The target is a tetratricopeptide repeat-containing protein from Pseudomonadota: MMTALRESPELGAEEVRSLVAIGFHGALNGKPQAALRLFEALAELRPEQPFPLIGQALALIGEGKPETAVQLLERSPPELAKHHDTISVFLGLALRLARREHQARSVLTAVAEGEGDEQARRLARQLLDQAS

Our starting binder is a 66-residue miniprotein with three helices: MTAAQRRLFAQMMEEAGGDPEKRLIVRAAFRFQRSLARNLGEEDDGLTEEEIDAEFERLIREYQEL

Computed backbone of the complex, before any changes:
């Protein structure tokens, strides 16, 4: 139970950013199950933010399970609807790593040519430029 | 970003080595990490997307020189 974290007003943006950086590192560098637990806890604290779901997806990729990351991202909860472009970028990345290149290109193109979040659009374009 | 956070992303890029897919993952994670300050209402460096990319490349180079 993460009750103490839910009740702490002291978990500000810098603390979240530090935990996310630690979690991304663990996800990709030999500690994916610990990263999963961390991001699952952060999802309880910030259910409206996309970074816990993204962290879980990266941890699954780090375990060599990109198809499981695809399934996770496709089933994003309704609380994250306004972050659809950001989630779609990572869905496109996971699809590419699962060797579903046509679907990945379709998802990333929709983000890059859309009118949503600028950072998501830029990342989608970077991923498309790397595709081949 | 703190110095500790920068070191973590540089370590992630070093571990990716020459694997272009792993480098893409780390770059995506770094860019997302930079945007968290804006999404959480905290101060960021006010960098443009191009400046963020350039900072990341500089960070990688600095880490390799240590």
């Amino acid at each position: 139970m993460m009750t103490a974290l839910r009740e702490s007003p002291e978990l500000g943006a810098e603390e979240v950013r530090s935990l996310v950086a630690i979690g991304f590192h663990g996800a990709l560098n030999g500690k994916p199950q610990a990263a999963l637990r961390l991001f699952e806890a952060l999802a309880e604290l910030r259910p409206e933010q996309p970074f816990p779901l993204i962290g879980q997806a990266l941890a699954l990729i780090g375990e060599g399970k990109p198809e499981t990351a695809v399934q996770l991202l496709e089933r994003s909860p309704p609380e994250l609807a306004k972050h659809h472009d950001t989630i779609s970028v990572f869905l496109g990345l996971a699809l590419r790593l699962a060797r579903r290149e046509h679907q990945a290109r379709s998802v990333l193109t929709a983000v890059a040519e859309g009118e949503g979040d600028e950072q998501a659009r830029r990342l989608a374009r970077q991923l498309l430029d790397q595709a081949s | 970003m703190t110095a500790a956070q920068r070191r973590l992303f540089a370590q992630m890029m070093e571990e990716a080595g020459g694997d272009p897919e792993k480098r893409l993952i780390v770059r995506a994670a770094f860019r997302f990490q930079r945007s968290l300050a804006r999404n959480l209402g905290e101060e960021d460096d006010g960098l443009t997307e191009e400046e963020i990319d350039a900072e990341f490349e500089r960070l990688i180079r600095e880490y390799q020189e240590l």

The site is mostly helical. The binder's first helix lies along target Ala21, Ile22, Phe24 and His25. Its second helix sets Phe32 among target Phe24, Phe51, Ile54, Thr86 and Phe90, with target Arg17 toward one end and Leu97 toward the other. Every structure and every effect on binding we discuss comes from computation, not experiment.

In the first step we make two substitutions, E15F+E21L, and the predicted outcome for binding is a decline. Binder Glu15, in the first helix, rests against target Asn29, while Glu21, in the second, touches target Leu97 and forms a salt bridge with Arg99. The variant has no reliable pose, but hydrophobic side chains may suit these partly polar surroundings poorly.

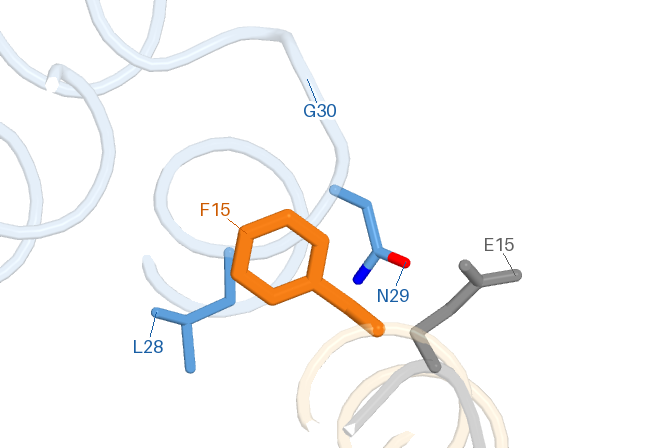
E15F is shown near target Leu28, Asn29 and Gly30, with the old side chain gray, the new one orange and target residues blue. The close-ups each come from a single predicted structure, whose polar contacts are dashed; the discussion ignores those that don't recur across predictions.

Owing to Q5A+A29M+R38E, the modelled complex weakens. Alanine cannot make binder Gln5's hydrogen bonds to target Glu14 and Ser18. Methionine adds bulk beside target Phe24, and glutamate reverses a charge that only grazes target Gln119. With no dependable pose, we cannot apportion the loss.

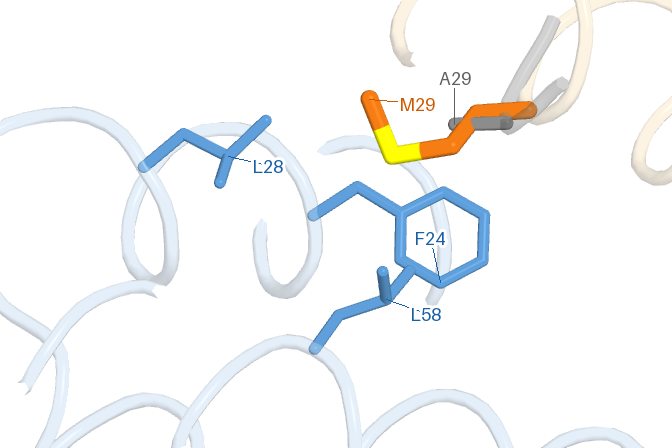
A29M is shown with target Phe24, Leu28 and Leu58.

Versus the parent sequence, A29M alone is predicted to bind about equally well. Where alanine meets only target Phe24, methionine also reaches Leu28 and Leu58, though binder Gln33 loses touch with target Ala21. There seems to be room here, so the previous decline probably involves the other substitutions. We keep the parent.

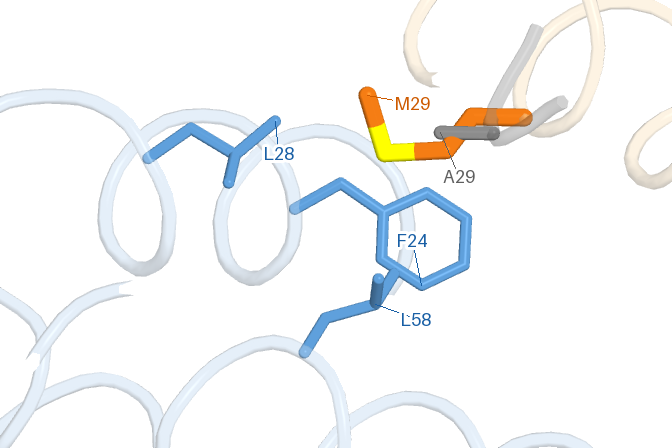
Target Phe24, Leu28 and Leu58 surround A29M.

Next we try E15N, and the computed outcome is essentially no change. Asparagine stays against target Asn29 and adds a hydrogen bond to the backbone of target Leu28. The negative charge at this position looks dispensable, but the parent stays.

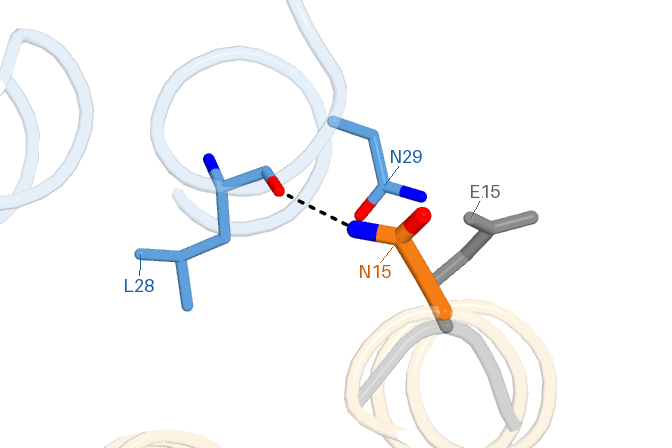
E15N appears beside target Leu28 and Asn29.

With F9H+S35D+E49K, the complex is expected to weaken, and its pose becomes uncertain. Histidine puts a more polar ring where binder Phe9 meets target Ala21 and Phe24. Aspartate adds charge near target Gln119, and lysine places a positive charge in the third helix, where glutamate touches target Arg122. Any of these could be responsible.

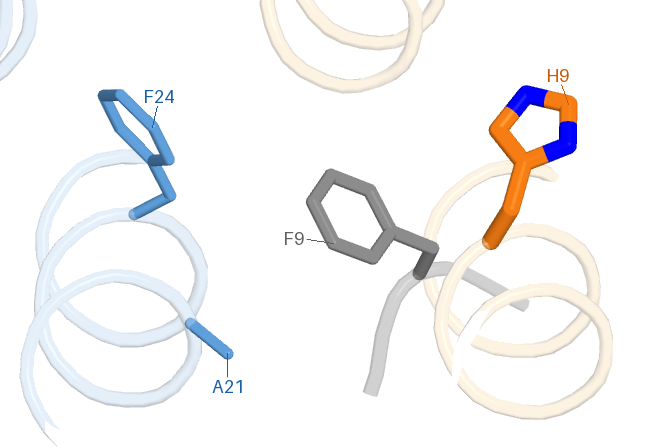
F9H is drawn with target Ala21 and Phe24.

Against the parent sequence, the A37L variant is probably the weaker binder, by prediction. Binder Ala37, in the second helix, sits against target Arg17. No trustworthy pose emerges for leucine, though a branched hydrocarbon may be an awkward neighbor for that charged side chain.

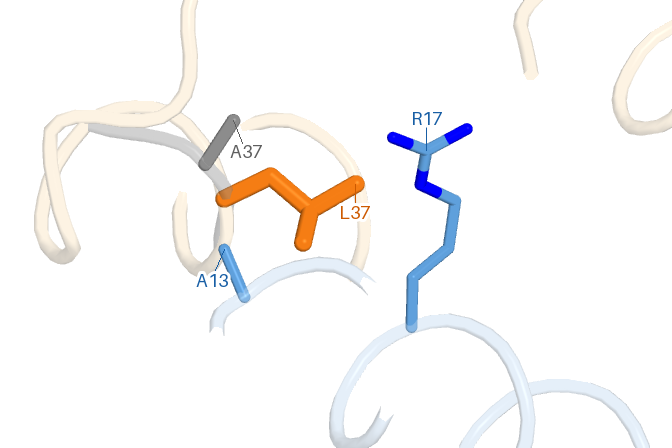
A37L is shown near target Ala13 and Arg17.

We now make R31H, and predicted binding is about unchanged. Binder Arg31 lies against target Leu123 and Gln126, but the histidine variant cannot be placed with confidence. The tie is therefore doubtful, and we retain the parent.

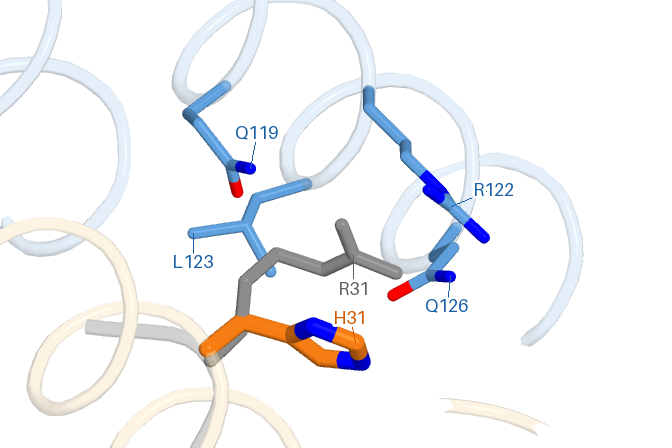
R31H appears with target Gln119, Arg122, Leu123 and Gln126.

Owing to Q33Y, the modelled complex strengthens greatly. Binder Gln33, in the second helix, hydrogen-bonds to the backbone of target Arg17 and touches Ala21. Tyrosine keeps that bond while laying its ring against target Arg17, Val20 and Ala21. We can infer that added nonpolar contact, with the polar anchor preserved, outweighs losses elsewhere, including binder Gln5's bond to target Ser18. This becomes the parent sequence.

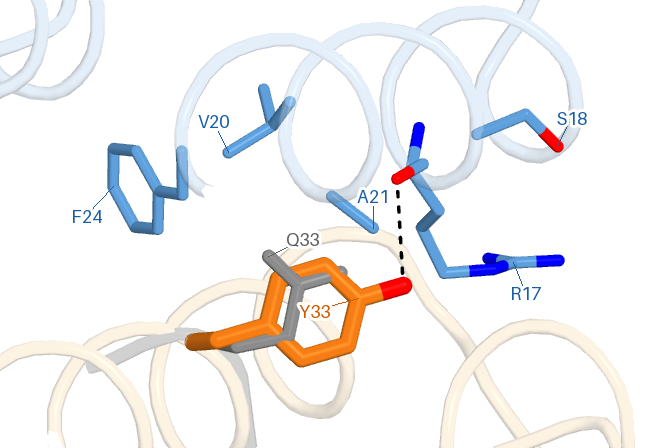
Q33Y is shown with target Arg17, Ser18, Val20, Ala21 and Phe24.

Versus this new parent, L36F+L40R+E49L is predicted to be a much weaker binder, with no reliable pose. Binder Leu36 fits against target Val20 and Phe51, where phenylalanine may be too bulky. Leu40 meets target Val16 and Arg17, so arginine there could bring like charges together. Leucine also cannot make binder Glu49's hydrogen bond to target Gln119.

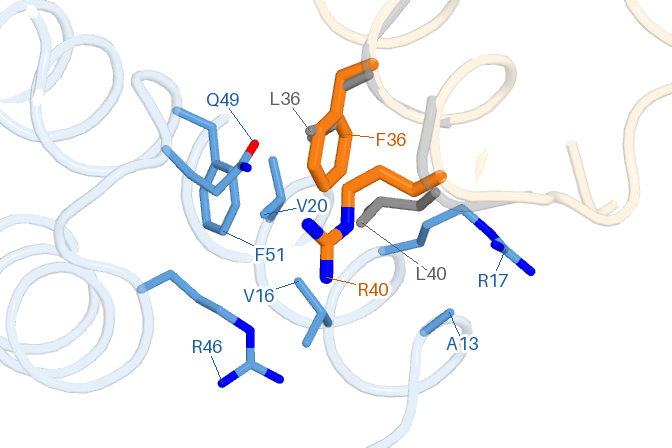
L36F+L40R is drawn with target residues including Val16, Arg17, Val20 and Phe51.

The next substitution is E55R, in the third helix, and the computed outcome is a decline. Neither side chain touches the target consistently. Binder Leu24 loses contact with target Leu93, but the contacts offer no clear explanation.

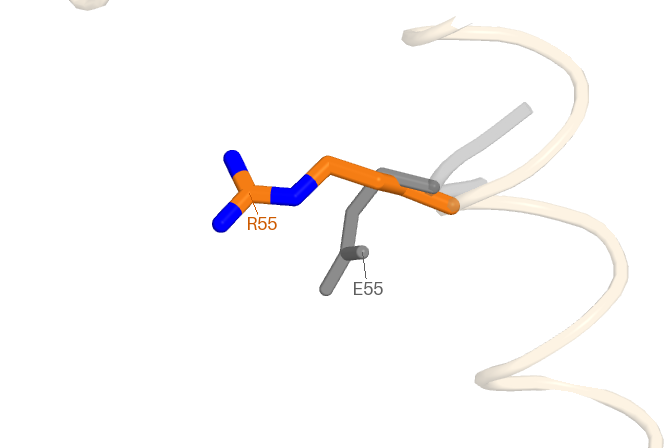
E55R is shown with no target residue close enough to draw.

With A37D+I60Y, the complex is predicted to strengthen greatly. Binder Ala37 by now only brushes target Arg17, whereas aspartate lies against it and forms a salt bridge. Position 60, in the third helix, has no lasting target contact before or after. Charge pairing is the likelier explanation, although the substitutions are not tested separately. Both enter the parent sequence.

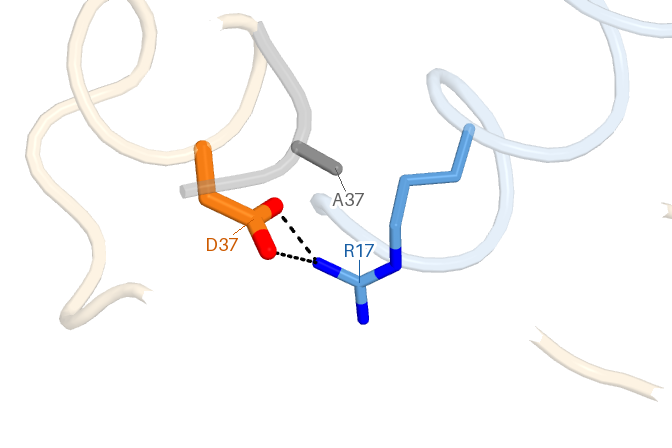
A37D is shown beside target Arg17.

Compared with that parent, Q5A+R27I+D37S is expected to be the weaker binder. Serine gives up the salt bridge and scarcely reaches target Arg17. Isoleucine loses binder Arg27's contact with target Leu123, only grazing Gln126, and alanine trims an already marginal contact in the first helix. This fits a role for the salt bridge without isolating it.

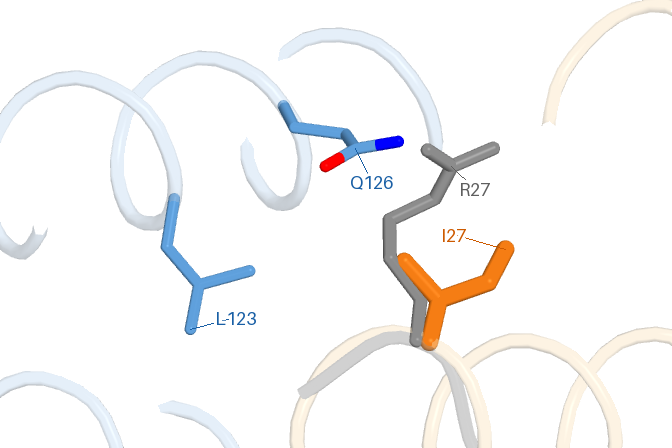
R27I appears with target Leu123 and Gln126.

We then make M12Q+D37Y, and the predicted outcome is a large decline. Binder Met12 lies against target Phe24, His25 and Leu28, a largely nonpolar patch that probably suits glutamine less well. Tyrosine removes the charge that pairs with target Arg17. The pose is uncertain, so either or both may matter.

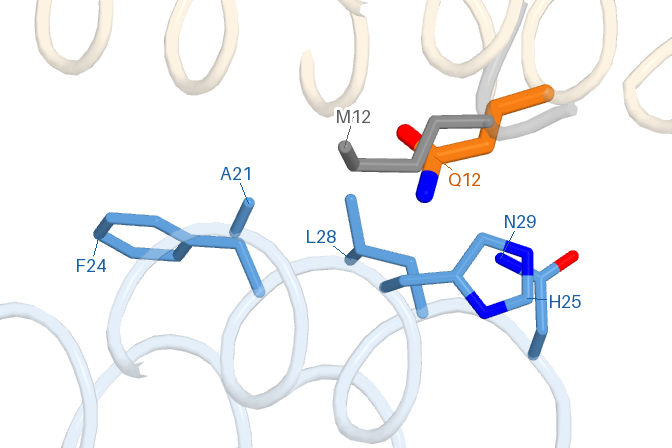
M12Q is drawn with target Ala21, Phe24, His25, Leu28 and Asn29.

Owing to A29M+Y33F+R38A, the modelled complex weakens sharply. Methionine again reaches target Phe24, Leu28 and Leu58. Phenylalanine keeps the ring contacts but cannot hydrogen-bond to the backbone of target Arg17, and alanine drops binder Arg38's faint contacts with target Asp117 and Gln119. The missing hydroxyl is a natural suspect, but Arg38 is also replaced in an earlier weaker variant, so we cannot dismiss it.

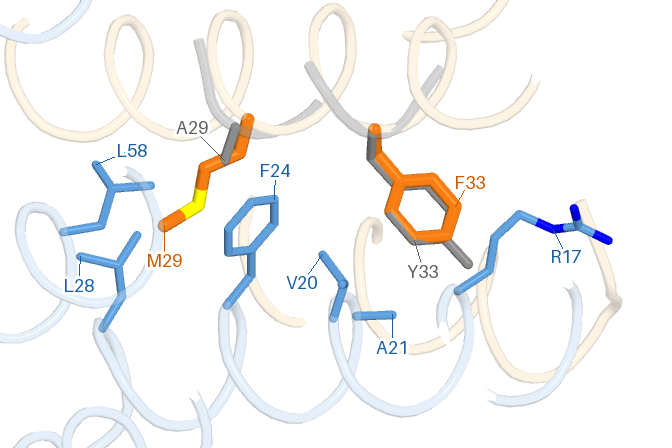
Y33F+A29M is shown with target Arg17, Val20, Ala21, Phe24, Leu28 and Leu58.

Versus the parent sequence, F9Y+M12A is predicted to bind far more weakly. Alanine gives up binder Met12's contacts with target Phe24 and Leu28, only skimming His25 and Asn29. Tyrosine loses Phe9's light touch on target Ala21 and Phe24. The pose shifts, and binder Gln11 loses its hydrogen bonds to target His25 and Asn29, suggesting that these hydrophobic positions help seat the first helix.

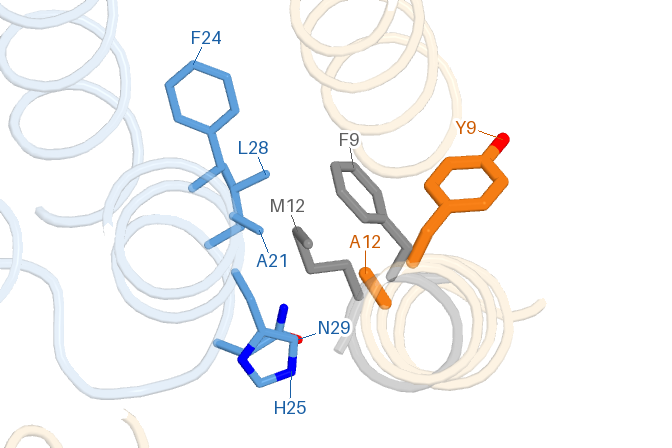
M12A+F9Y appears with target Ala21, Phe24, His25, Leu28 and Asn29.

Now we make A29M+G41A+Y63F, and the computed outcome is an improvement. Binder Tyr63, in the third helix, has no persistent target contact, but phenylalanine nestles among target Met1, Ile22, Gly26, Lys31, Ala34, Ala35 and Leu38. Dropping the hydroxyl may make the ring easier to bury there. Methionine fills its familiar space by target Phe24, Leu28 and Leu58, while Ala41 just brushes target Arg17 and may steady the second helix. No substitution can take sole credit, and all three go forward.

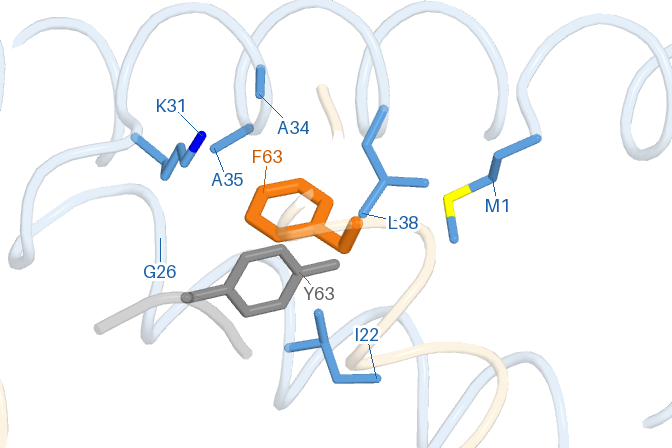
Y63F is shown, with the old binder laid onto the new pose, among target Met1, Ile22, Gly26, Lys31, Ala34, Ala35 and Leu38.

With L8G+E21D, the complex is expected to weaken greatly. Glycine erases binder Leu8's contacts with target Ala21, Ile22 and His25, and tends to destabilize helices. Binder Glu15 also loses hydrogen bonds to target His25 and Asn29. Aspartate stays against target Leu97 and gains a salt bridge to Arg99, so losing the leucine is the more plausible cause.

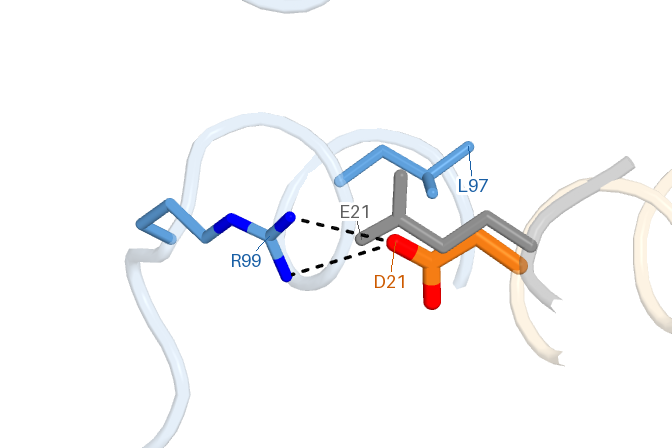
E21D is drawn with target Leu97 and Arg99.

Against the parent sequence, L36A+Y60K is predicted to be a far weaker binder, with no dependable pose. Alanine is probably too short to replace binder Leu36 against target Val20 and Phe51. Lysine puts a charge where binder Tyr60 now leans on target Ile22. Both could cost hydrophobic contact.

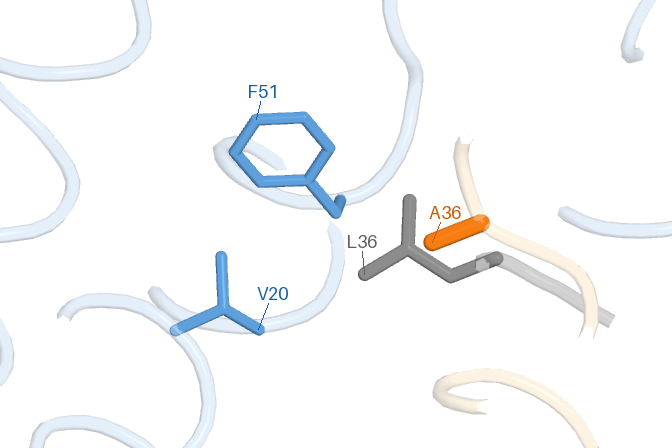
L36A is shown with target Val20 and Phe51.

The best design overall carries A29M+Q33Y+A37D+G41A+I60Y+Y63F. It has a confidently modelled interface and is predicted to bind far better than the start.

Its sequence is: MTAAQRRLFAQMMEEAGGDPEKRLIVRAMFRFYRSLDRNLAEEDDGLTEEEIDAEFERLYREFQEL

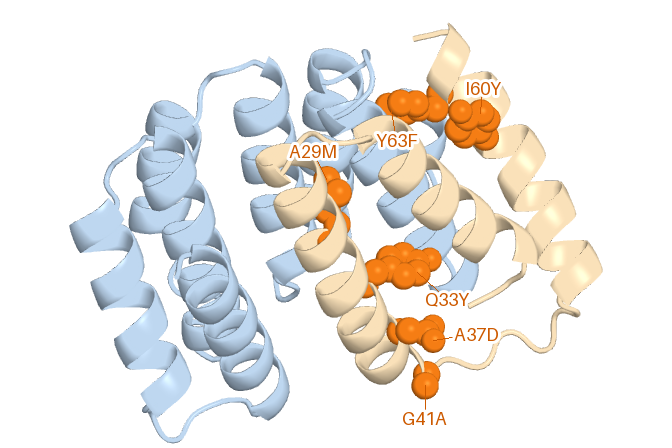
The final complex shows the target in pale blue, the binder in pale orange and the side chains that differ from the start as orange spheres.

So what does this target want? The predictions favor a second helix with tyrosine at binder position 33, offering a ring to target Val20 and Ala21 and a hydrogen bond to the Arg17 backbone, and aspartate at 37 to pair with that arginine's charge. Binder Phe32, never varied, occupies the aromatic pocket, with medium-sized hydrophobic Leu36 and Leu40 nearby and room for methionine at 29. The favored designs also keep hydrophobic Leu8, Phe9 and Met12 in the first helix, and bring aromatic rings at 60 and 63 against the patch around target Ile22.

The predictions disfavor leucine at binder position 37 and arginine at 55. More tentatively, since these changes come in combinations, they argue against removing the hydroxyl at 33 or the charge at 37, resizing Leu36, and putting small or polar side chains at 8 and 12.